Q: The target is the YdhG-like domain-containing protein from Bacteria, and the binder is a nanobody. What are the two sequences, and where do the verdicts on each mutation come from?

Target, numbered from its first residue: MNPAEAYILKQPEPYKSILLQLQAIVEAVAPDSELLYKWRIPFYYCNGIPLCFLNQSKDYVDLAFWHFDKMDQFTEHFTDAKRKSIRSLRYKSVEDIKDEVVVYVLEKQLEINTNPFKLILKPKKPRT
Starting nanobody, numbered straight through from its first residue: EVQLVESGGGLVQPGGSLRLSCAASGFTFSVIYSAWFRQAPGKEREGVSGILLKNGITYYADSVKGRFTISSDNAKNTVYLQMNSLRPEDTAVYYCARPGELPSPYDDPFNLGYWGKGTLVTVSS

Predicted complex (target, then binder):
């Protein structure tokens, strides 16, 4: 069994069901993605580039992603505005999941994963 | 010790060709990509080309597209930059770069953590 899948299946409810639904959405949007177990959590990669990760913490599940500044919709759903490079969609129950928001974020991340060098070759971190 | 060592620079006439190599050693983790940058005297460092090491997808700056080709030999941990139709404006120190290991899930996966010392390319009569 893939360790990332084992991580998901061992979580107590409601977090197991949240993780399973998010997994289903990610794999539907990005069928060529690879699910790995890194830093003790499930990580999705596309073309060897991180796409998103899933994390159960405290009383919620996060779907986390990078480069949110390329996203101009649904930003009211994003958490951790104080973190410079990462945001999350955070859910406490399956009913809280908004499929269109998850799909939007993943599609924006896939645009980056399709041509990551537009970011890599720019001075994308000029403010150190 | 992690090292990136560029080689293959030198003096070449306009229209000539050079092949740069970037040999990597000491990496104990999977590296996602490699990139070439260059810095001309008095100018800022600019991106030249990049390659995803797993699947070979490449990208080029507009200024070198069609003239430069990036490639990799994963068995040798070496990335190459074939530079053809060289012009005086290609004169620069060329650096290869790779991402560092990500110590946490919250780190930017596109951050370049390792740089070579560079190899000088001079295009001049």
């Amino acid at each position: 069994m893939n360790p990332a899948e084992a991580y998901i299946l061992k979580q107590p409810e409601p977090y197991k069901s949240i993780l399973l639904q998010l997994q289903a959405i990610v794999e539907a949007v990005a069928p060529d993605s690879e699910l790995l177990y890194k830093w003790r959590i499930p990580f999705y990669y596309c073309n060897g580039i991180p796409l998103c990760f899933l994390n159960q913490s405290k009383d919620y599940v996060d779907l986390a992603f990078w480069h949110f500044d390329k996203m101009d919709q649904f930003t009211e759903h994003f958490t951790d505005a104080k973190r410079k490079s990462i945001r999350s969609l955070r859910y406490k129950s399956v009913e809280d999941i908004k499929d269109e928001v998850v799909v939007y974020v993943l599609e924006k991340q896939l645009e980056i994963n399709t041509n990551p060098f537009k970011l890599i070759l720019k001075p994308k971190k000029p403010r150190t | 010790e992690v090292q990136l060592v560029e080689s293959g620079g030198g003096l070449v006439q306009p229209g000539g060709s050079l092949r740069l190599s970037c040999a990597a050693s000491g990496f104990t983790f999977s590296v996602i990509y490699s990139a070439w940058f260059r810095q001309a005297p008095g100018k800022e460092r600019e991106g030249v080309s990049g390659i995803l090491l797993k699947n070979g997808i490449t990208y080029y700056a507009d200024s070198v597209k069609g003239r430069f080709t990036i490639s990799s030999d994963n068995a040798k941990n070496t990335v190459y930059l074939q530079m053809n139709s060289l012009r005086p404006e290609d004169t620069a120190v060329y650096y290869c770069a790779r991402p560092g290991e990500l110590p946490s899930p919250y780190d930017d996966p596109f951050n370049l953590g390792y740089w070579g010392k560079g190899t000088l390319v001079t295009v001049s009569s």

A: Both the structures and the effects of the mutations are computed, the effects from scores of the modelled interface; nothing here was measured in an experiment.

Q: The first design carries two mutations, I32V in CDR1 and P109D in CDR3. How does it compare with the starting sequence?

A: It ranks worse, so the starting sequence remains the parent sequence. I32 rests against the target's I49, whereas V32 meets G48 instead. P109 sits against P50 and W66, and D109 has no steady partner on the target. The whole nanobody also settles in a different pose, which blurs the comparison. A likely factor is that aspartate brings a negative charge to a spot where proline met nonpolar surface, though the two mutations are not separated.

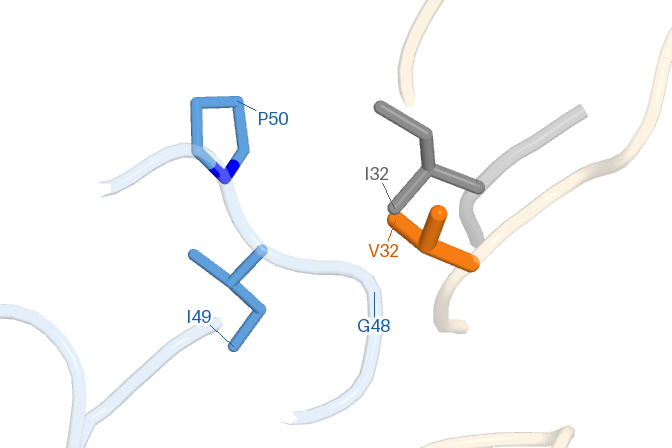
I32V in close-up, with the old side chain gray, the new one orange and the target's G48, I49 and P50 blue. Dashes in these pictures mark polar contacts in a single prediction; only those that persist from model to model count as bonds in the text.

Q: What does P103S, a single mutation in CDR3, do to the parent sequence?

A: It ranks better, and S103 is carried forward. The contacts describe a trade. P103 makes a backbone hydrogen bond to the target's W39, while S103 has only a light contact there. Elsewhere, the binder's D108 gains a hydrogen bond to H67. That new polar contact may outweigh the lost one, but this is an inference.

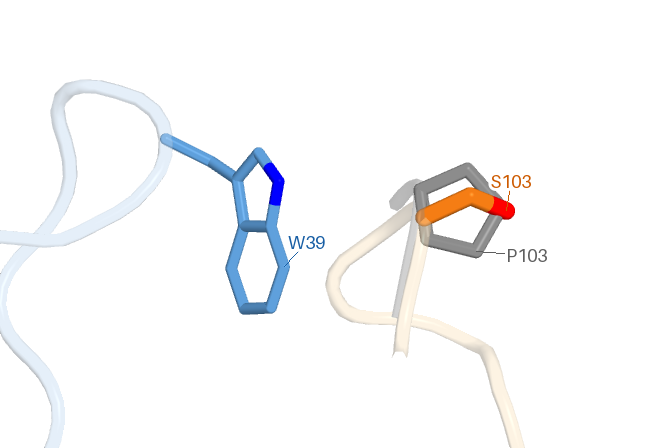
P103S in close-up, beside the target's W39.

Q: Next is Y106I, also in CDR3. Does isoleucine serve as well as tyrosine?

A: No, this design ranks worse, and Y106 stays. The tyrosine lies against F53, R83 and I86 of the target. I106 keeps R83 and I86 and adds a backbone hydrogen bond to S85, but it loses F53. Isoleucine has no aromatic ring to set against that phenylalanine, which probably costs more than the extra hydrogen bond returns.

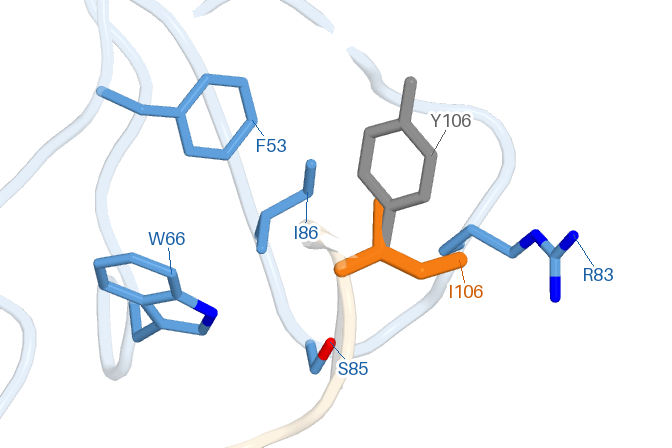
Y106I in close-up, with the target's F53, W66, R83, S85 and I86.

Q: Now two mutations together: Y33V in CDR1 and P105Y in CDR3. What is the effect?

A: The modelled interface deteriorates badly, and the parent sequence is unchanged. Oddly, both positions keep their partners: V33 still meets F117 and I120, and Y105 still meets W39, I41, F43 and F53. The recorded losses lie elsewhere, where Y59 leaves K118 and F110 leaves H67. Those seem small for so large a drop. Valine is smaller than tyrosine and may cover less of the target's helix, but the pair cannot be untangled.

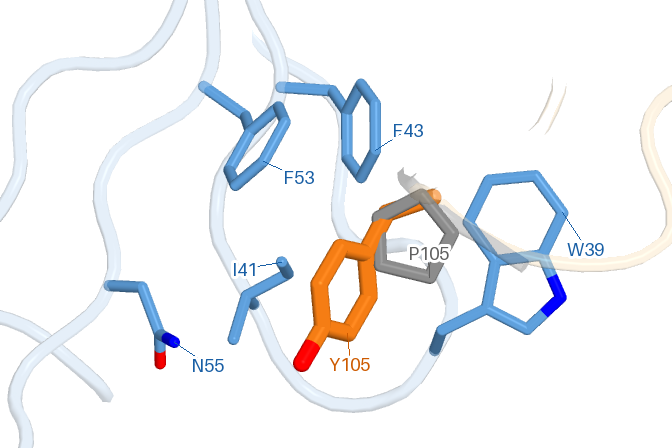
P105Y in close-up, with the target's W39, I41, F43, F53 and N55.

Q: P109 comes up again, this time alone and as a nonpolar replacement, P109L. How does it rank?

A: Much worse than the parent sequence, so P109 is kept. L109 still touches P50 and W66, which means that staying nonpolar and holding the same neighbors is not enough. The one recorded loss is next door, where D108 no longer hydrogen-bonds to H67. The bulkier leucine may fit this spot less well and disturb its neighbor, though the contacts do not prove it.

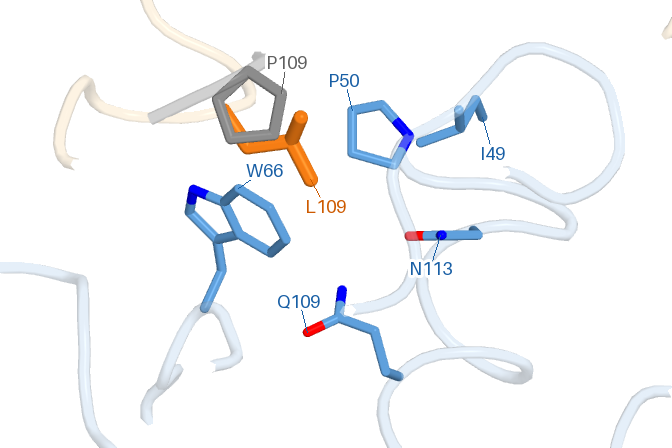
P109L in close-up, with the target's I49, P50, W66, Q109 and N113.

Q: S34R puts a long, charged side chain into CDR1. What is predicted?

A: A loss: the mutation is computed to be unfavorable, and S34 stays. The contacts do not explain it, because serine and arginine alike only graze the target's F117. Arginine is much larger and carries a positive charge, so it may be poorly accommodated here, but that is a guess from its chemistry.

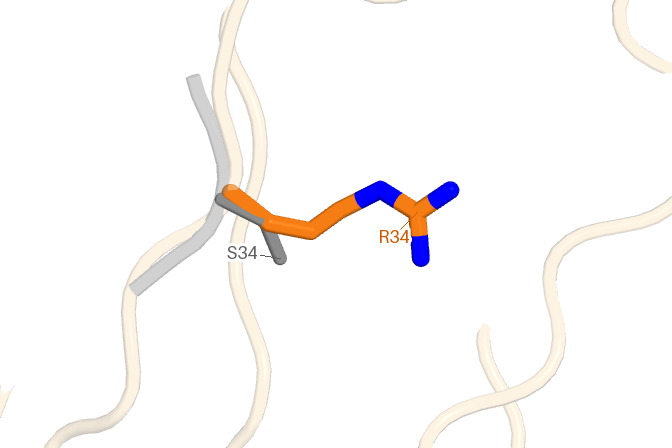
S34R in close-up, where no target residue is close enough to be drawn.

Q: Three mutations arrive together: T58S in CDR2, with L102R and N111G in CDR3. Where does this design land?

A: It ranks better, and all three mutations join the parent sequence. S58 makes a backbone hydrogen bond to N115, where T58 had only a slight contact. R102 keeps the place of L102 against W39. G111 gives up a faint contact with R127. In addition, P105 gains a backbone hydrogen bond to W66. The two new hydrogen bonds may account for the gain, but no single mutation can claim it.

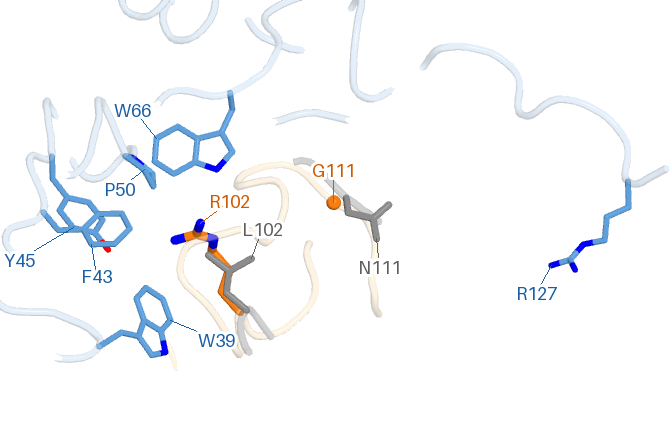
L102R and N111G in close-up, with the target's W39, F43, Y45, P50, W66 and R127.

Q: What of K54P in CDR2 combined with Y106L in CDR3?

A: This design ranks much worse, and neither mutation is kept. The model does not settle on a trustworthy arrangement of the two proteins, so there are no new contacts to interpret. In the parent sequence, K54 lightly touches N47 and G48, while Y106 lies against F53, R83 and I86. Leucine, like isoleucine, lacks the aromatic ring of Y106, which may contribute.

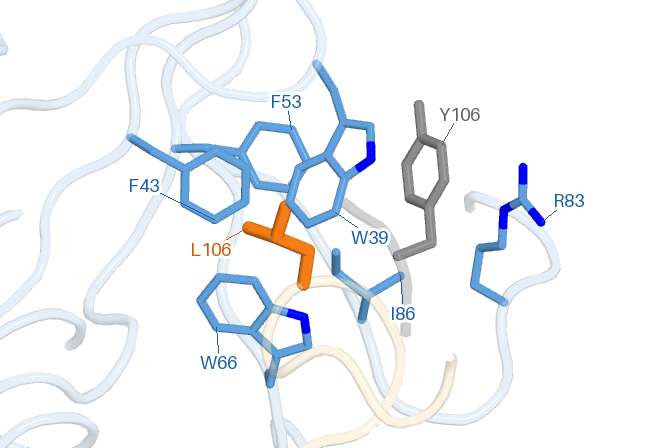
Y106L in close-up, with the variant laid onto the earlier design's pose near the target's W39, F43, F53, W66, R83 and I86.

Q: The next design changes CDR3 at three places: R102V, S104L and P109I. Does the added nonpolar character help?

A: Predicted affinity decreases sharply, and the parent sequence stands. V102 still meets W39, and I109 still meets P50 and W66. L104 loses the faint contact S104 had with W39. P105 lets go of W39 and F43, and L52 lets go of P116, while Y59 picks up N115. One inference is that the bulkier nonpolar side chains push the loop off its best fit, but which of them matters most is unknown.

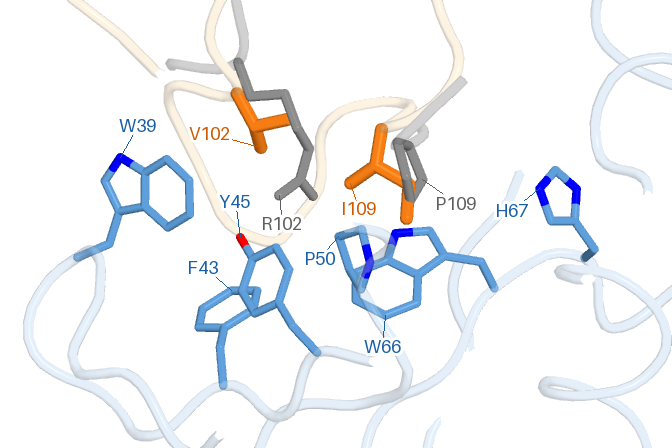
P109I and R102V in close-up, with the target's W39, F43, Y45, P50, W66 and H67.

Q: And L52V with S58T, both in CDR2, plus D107Y in CDR3?

A: The result is a large predicted loss, so L52, S58 and D107 remain. L52 sits against P116 and F117, but V52 meets I49 instead. T58 lacks the backbone hydrogen bond that S58 makes to N115. Y107 keeps the backbone hydrogen bond to W66. There are gains too: K54 forms a salt bridge with the target's E34, and N55 hydrogen-bonds to the backbone of N47. They evidently do not compensate. Valine is shorter than leucine, which may be why it fails to reach the helix.

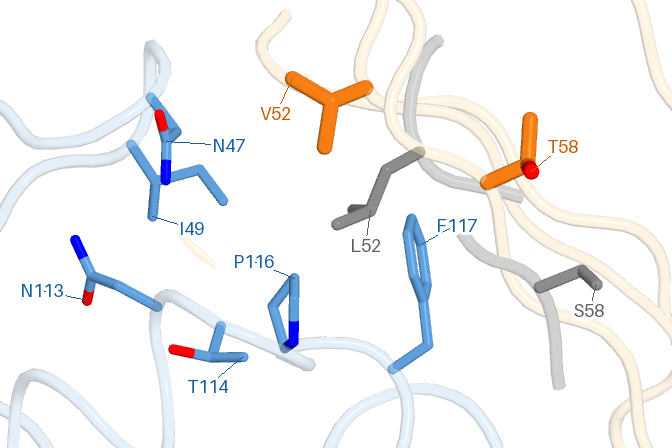
L52V and S58T in close-up, with the target's N47, I49, N113, T114, P116 and F117.

Q: Two more CDR2 mutations are K54R and Y59D. The second swaps an aromatic side chain for a small acidic one. What happens?

A: The modelled interface improves, and R54 and D59 enter the parent sequence. R54 now rests against N47, which K54 only grazed. Y59 touches F117, K118 and L121; D59 keeps F117, gives up the other two, and gains both contact and a hydrogen bond with N115. The nanobody's framework also draws closer: F37 reaches K124, and the backbones of R45 and G47 hydrogen-bond to those of K124 and L121. Aspartate's polarity plausibly suits N115, although the two mutations share the credit.

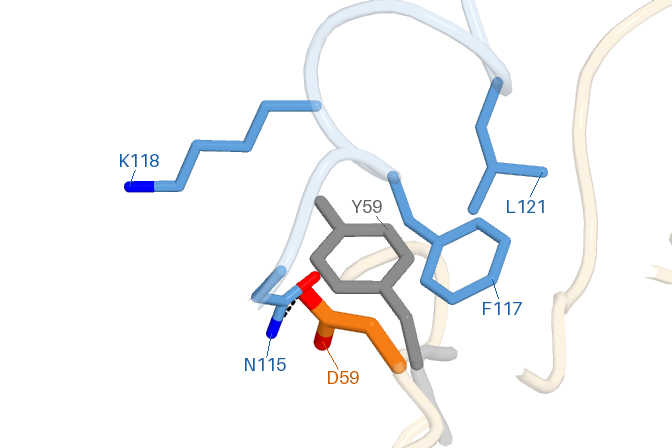
Y59D in close-up, with the target's N115, F117, K118 and L121.

Q: The same region is revisited with S58K and D59M, alongside Y33L in CDR1. How does that fare?

A: It ranks far below the parent sequence, and none of the three is kept. M59 holds on to F117 but loses N115 and the hydrogen bond. L33 keeps I120 and loses F117, and K58 has no steady contact. The framework contacts of F37 and R45 with K124 vanish, as does the contact of F110 with I120. Methionine cannot replace aspartate's hydrogen bond, a likely part of the loss, but not one that can be isolated.

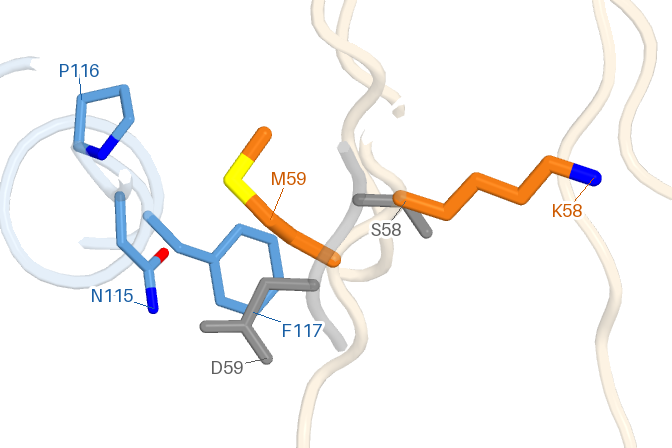
D59M and S58K in close-up, with the target's N115, P116 and F117.

Q: What if CDR3 takes Y106W, F110L and L112F at once?

A: The trio is computed to be unfavorable, so the parent sequence holds. W106 keeps I86 but loses F53 and R83. L110 retains I49, H67, P116 and I120 and drops N113. F112 exchanges K124 for I120. F37, R45 and R54 also lose their contacts with K124 and N47. Leucine lacks the aromatic ring of F110, which may matter, but the design does not show which mutation does the harm.

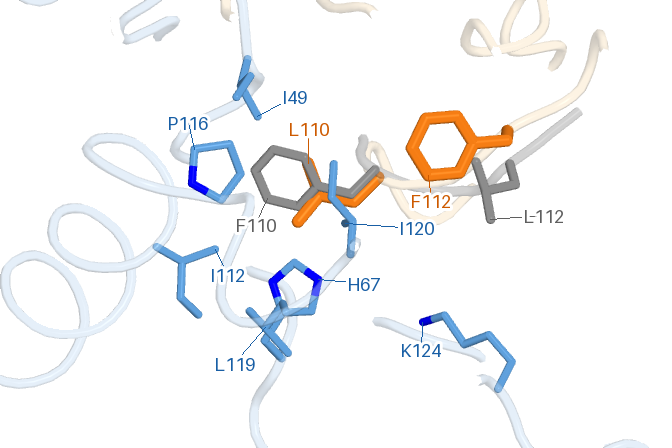
F110L and L112F in close-up, with the target's I49, H67, I112, P116, L119, I120 and K124.

Q: Y33I in CDR1 is paired with S103W in CDR3. Is this an improvement?

A: No, it ranks much worse, and Y33 and S103 stay. The contacts give little reason: I33 still meets F117 and I120, W103 keeps the backbone hydrogen bond to W39, and L112 even gains I120. Tryptophan is far larger than serine and may crowd its surroundings, but that remains an inference.

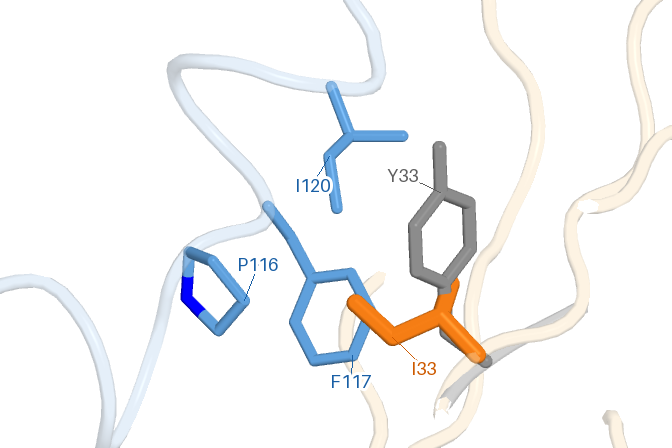
Y33I in close-up, with the target's P116, F117 and I120.

Q: Another CDR3 triple is S104E, Y106W and F110D. What do the predictions say?

A: They show a large loss, and the parent sequence is unchanged. E104 has the same faint contact with W39 as S104, and W106 here keeps F53, R83 and I86. The striking change is at position 110: F110 touches I49, H67, N113, P116 and I120, and D110 has no steady contact at all. R54, P105 and D108 lose contacts with N47, F53 and H67. A charged aspartate is a poor stand-in for a phenylalanine among largely nonpolar residues, the likeliest reason here.

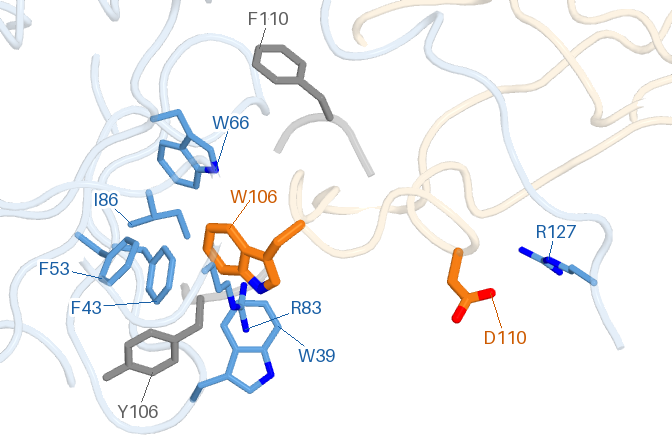
Y106W and F110D in close-up, with the old binder laid onto the new pose beside the target's W39, F43, F53, W66, R83, I86 and R127.

Q: F110G tests that position by itself. What is its effect?

A: It ranks much worse, and F110 stays. G110 leaves only a slight contact with I120, and D108 loses its hydrogen bond to H67. With no other mutation present, the loss belongs to this one, most simply because glycine has no side chain to fill the space of the phenylalanine.

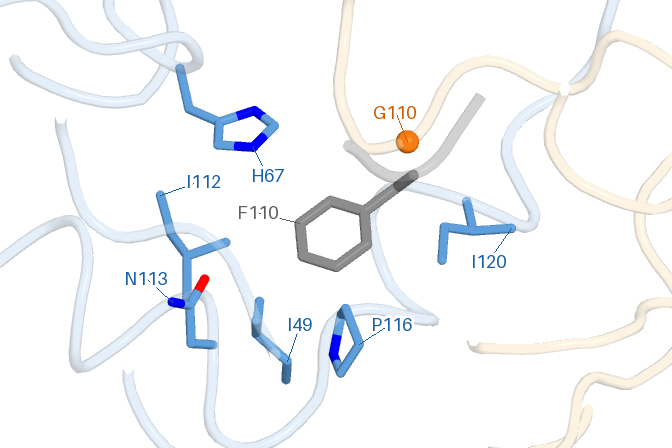
F110G in close-up, with the target's I49, H67, I112, N113, P116 and I120.

Q: Which design ranks best overall?

A: The best is the parent sequence as it now stands, with P103S, T58S, L102R, N111G, K54R and Y59D. It ranks far better than the starting sequence, and its modelled interface is a confident one.

Best design: EVQLVESGGGLVQPGGSLRLSCAASGFTFSVIYSAWFRQAPGKEREGVSGILLRNGISDYADSVKGRFTISSDNAKNTVYLQMNSLRPEDTAVYYCARPGERSSPYDDPFGLGYWGKGTLVTVSS

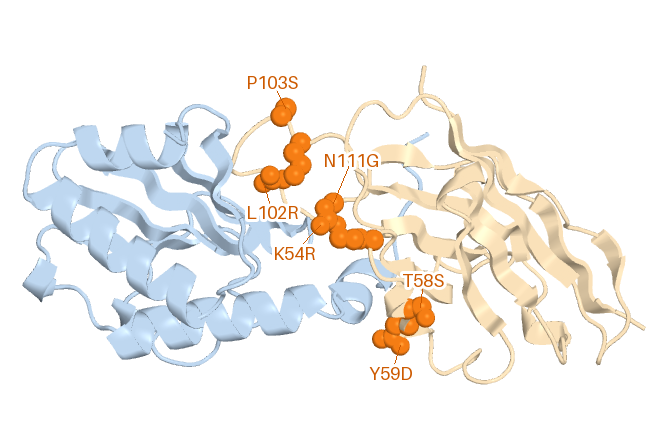
The whole final complex, with the target pale blue, the binder pale orange, and the side chains that differ from the start shown as orange spheres.

Q: What, then, does this target want from a binder?

A: The predictions favor a CDR3 that fills a largely nonpolar surface. F110 is the clearest anchor, set among I49, H67, N113, P116 and I120: glycine alone costs much, and leucine and aspartate appear only in losing designs. Y106 should stay a tyrosine against F53, R83 and I86, since isoleucine alone is worse, and leucine and tryptophan fare no better in combinations. P109 should stay a proline by P50 and W66: leucine alone is much worse, and the designs with aspartate or isoleucine also lose.

At position 103, small serine is favored over proline, and tryptophan appears only in a losing pair. Arginine at 102 belongs to a winning trio, so its own share is unknown.

Toward the target's helix, Y33 is best left alone, as valine, leucine and isoleucine all sit in losing designs. So is L52, more tentatively, and S34 should not become arginine. Near N115, a small polar pair, S58 and D59, looks favorable, and R54 suits N47, though each arrived with other mutations.

The main things to avoid are charge or missing bulk at position 110, and the assumption that a kept contact means a kept interface: P109L touches the same residues as the proline and still ranks much worse.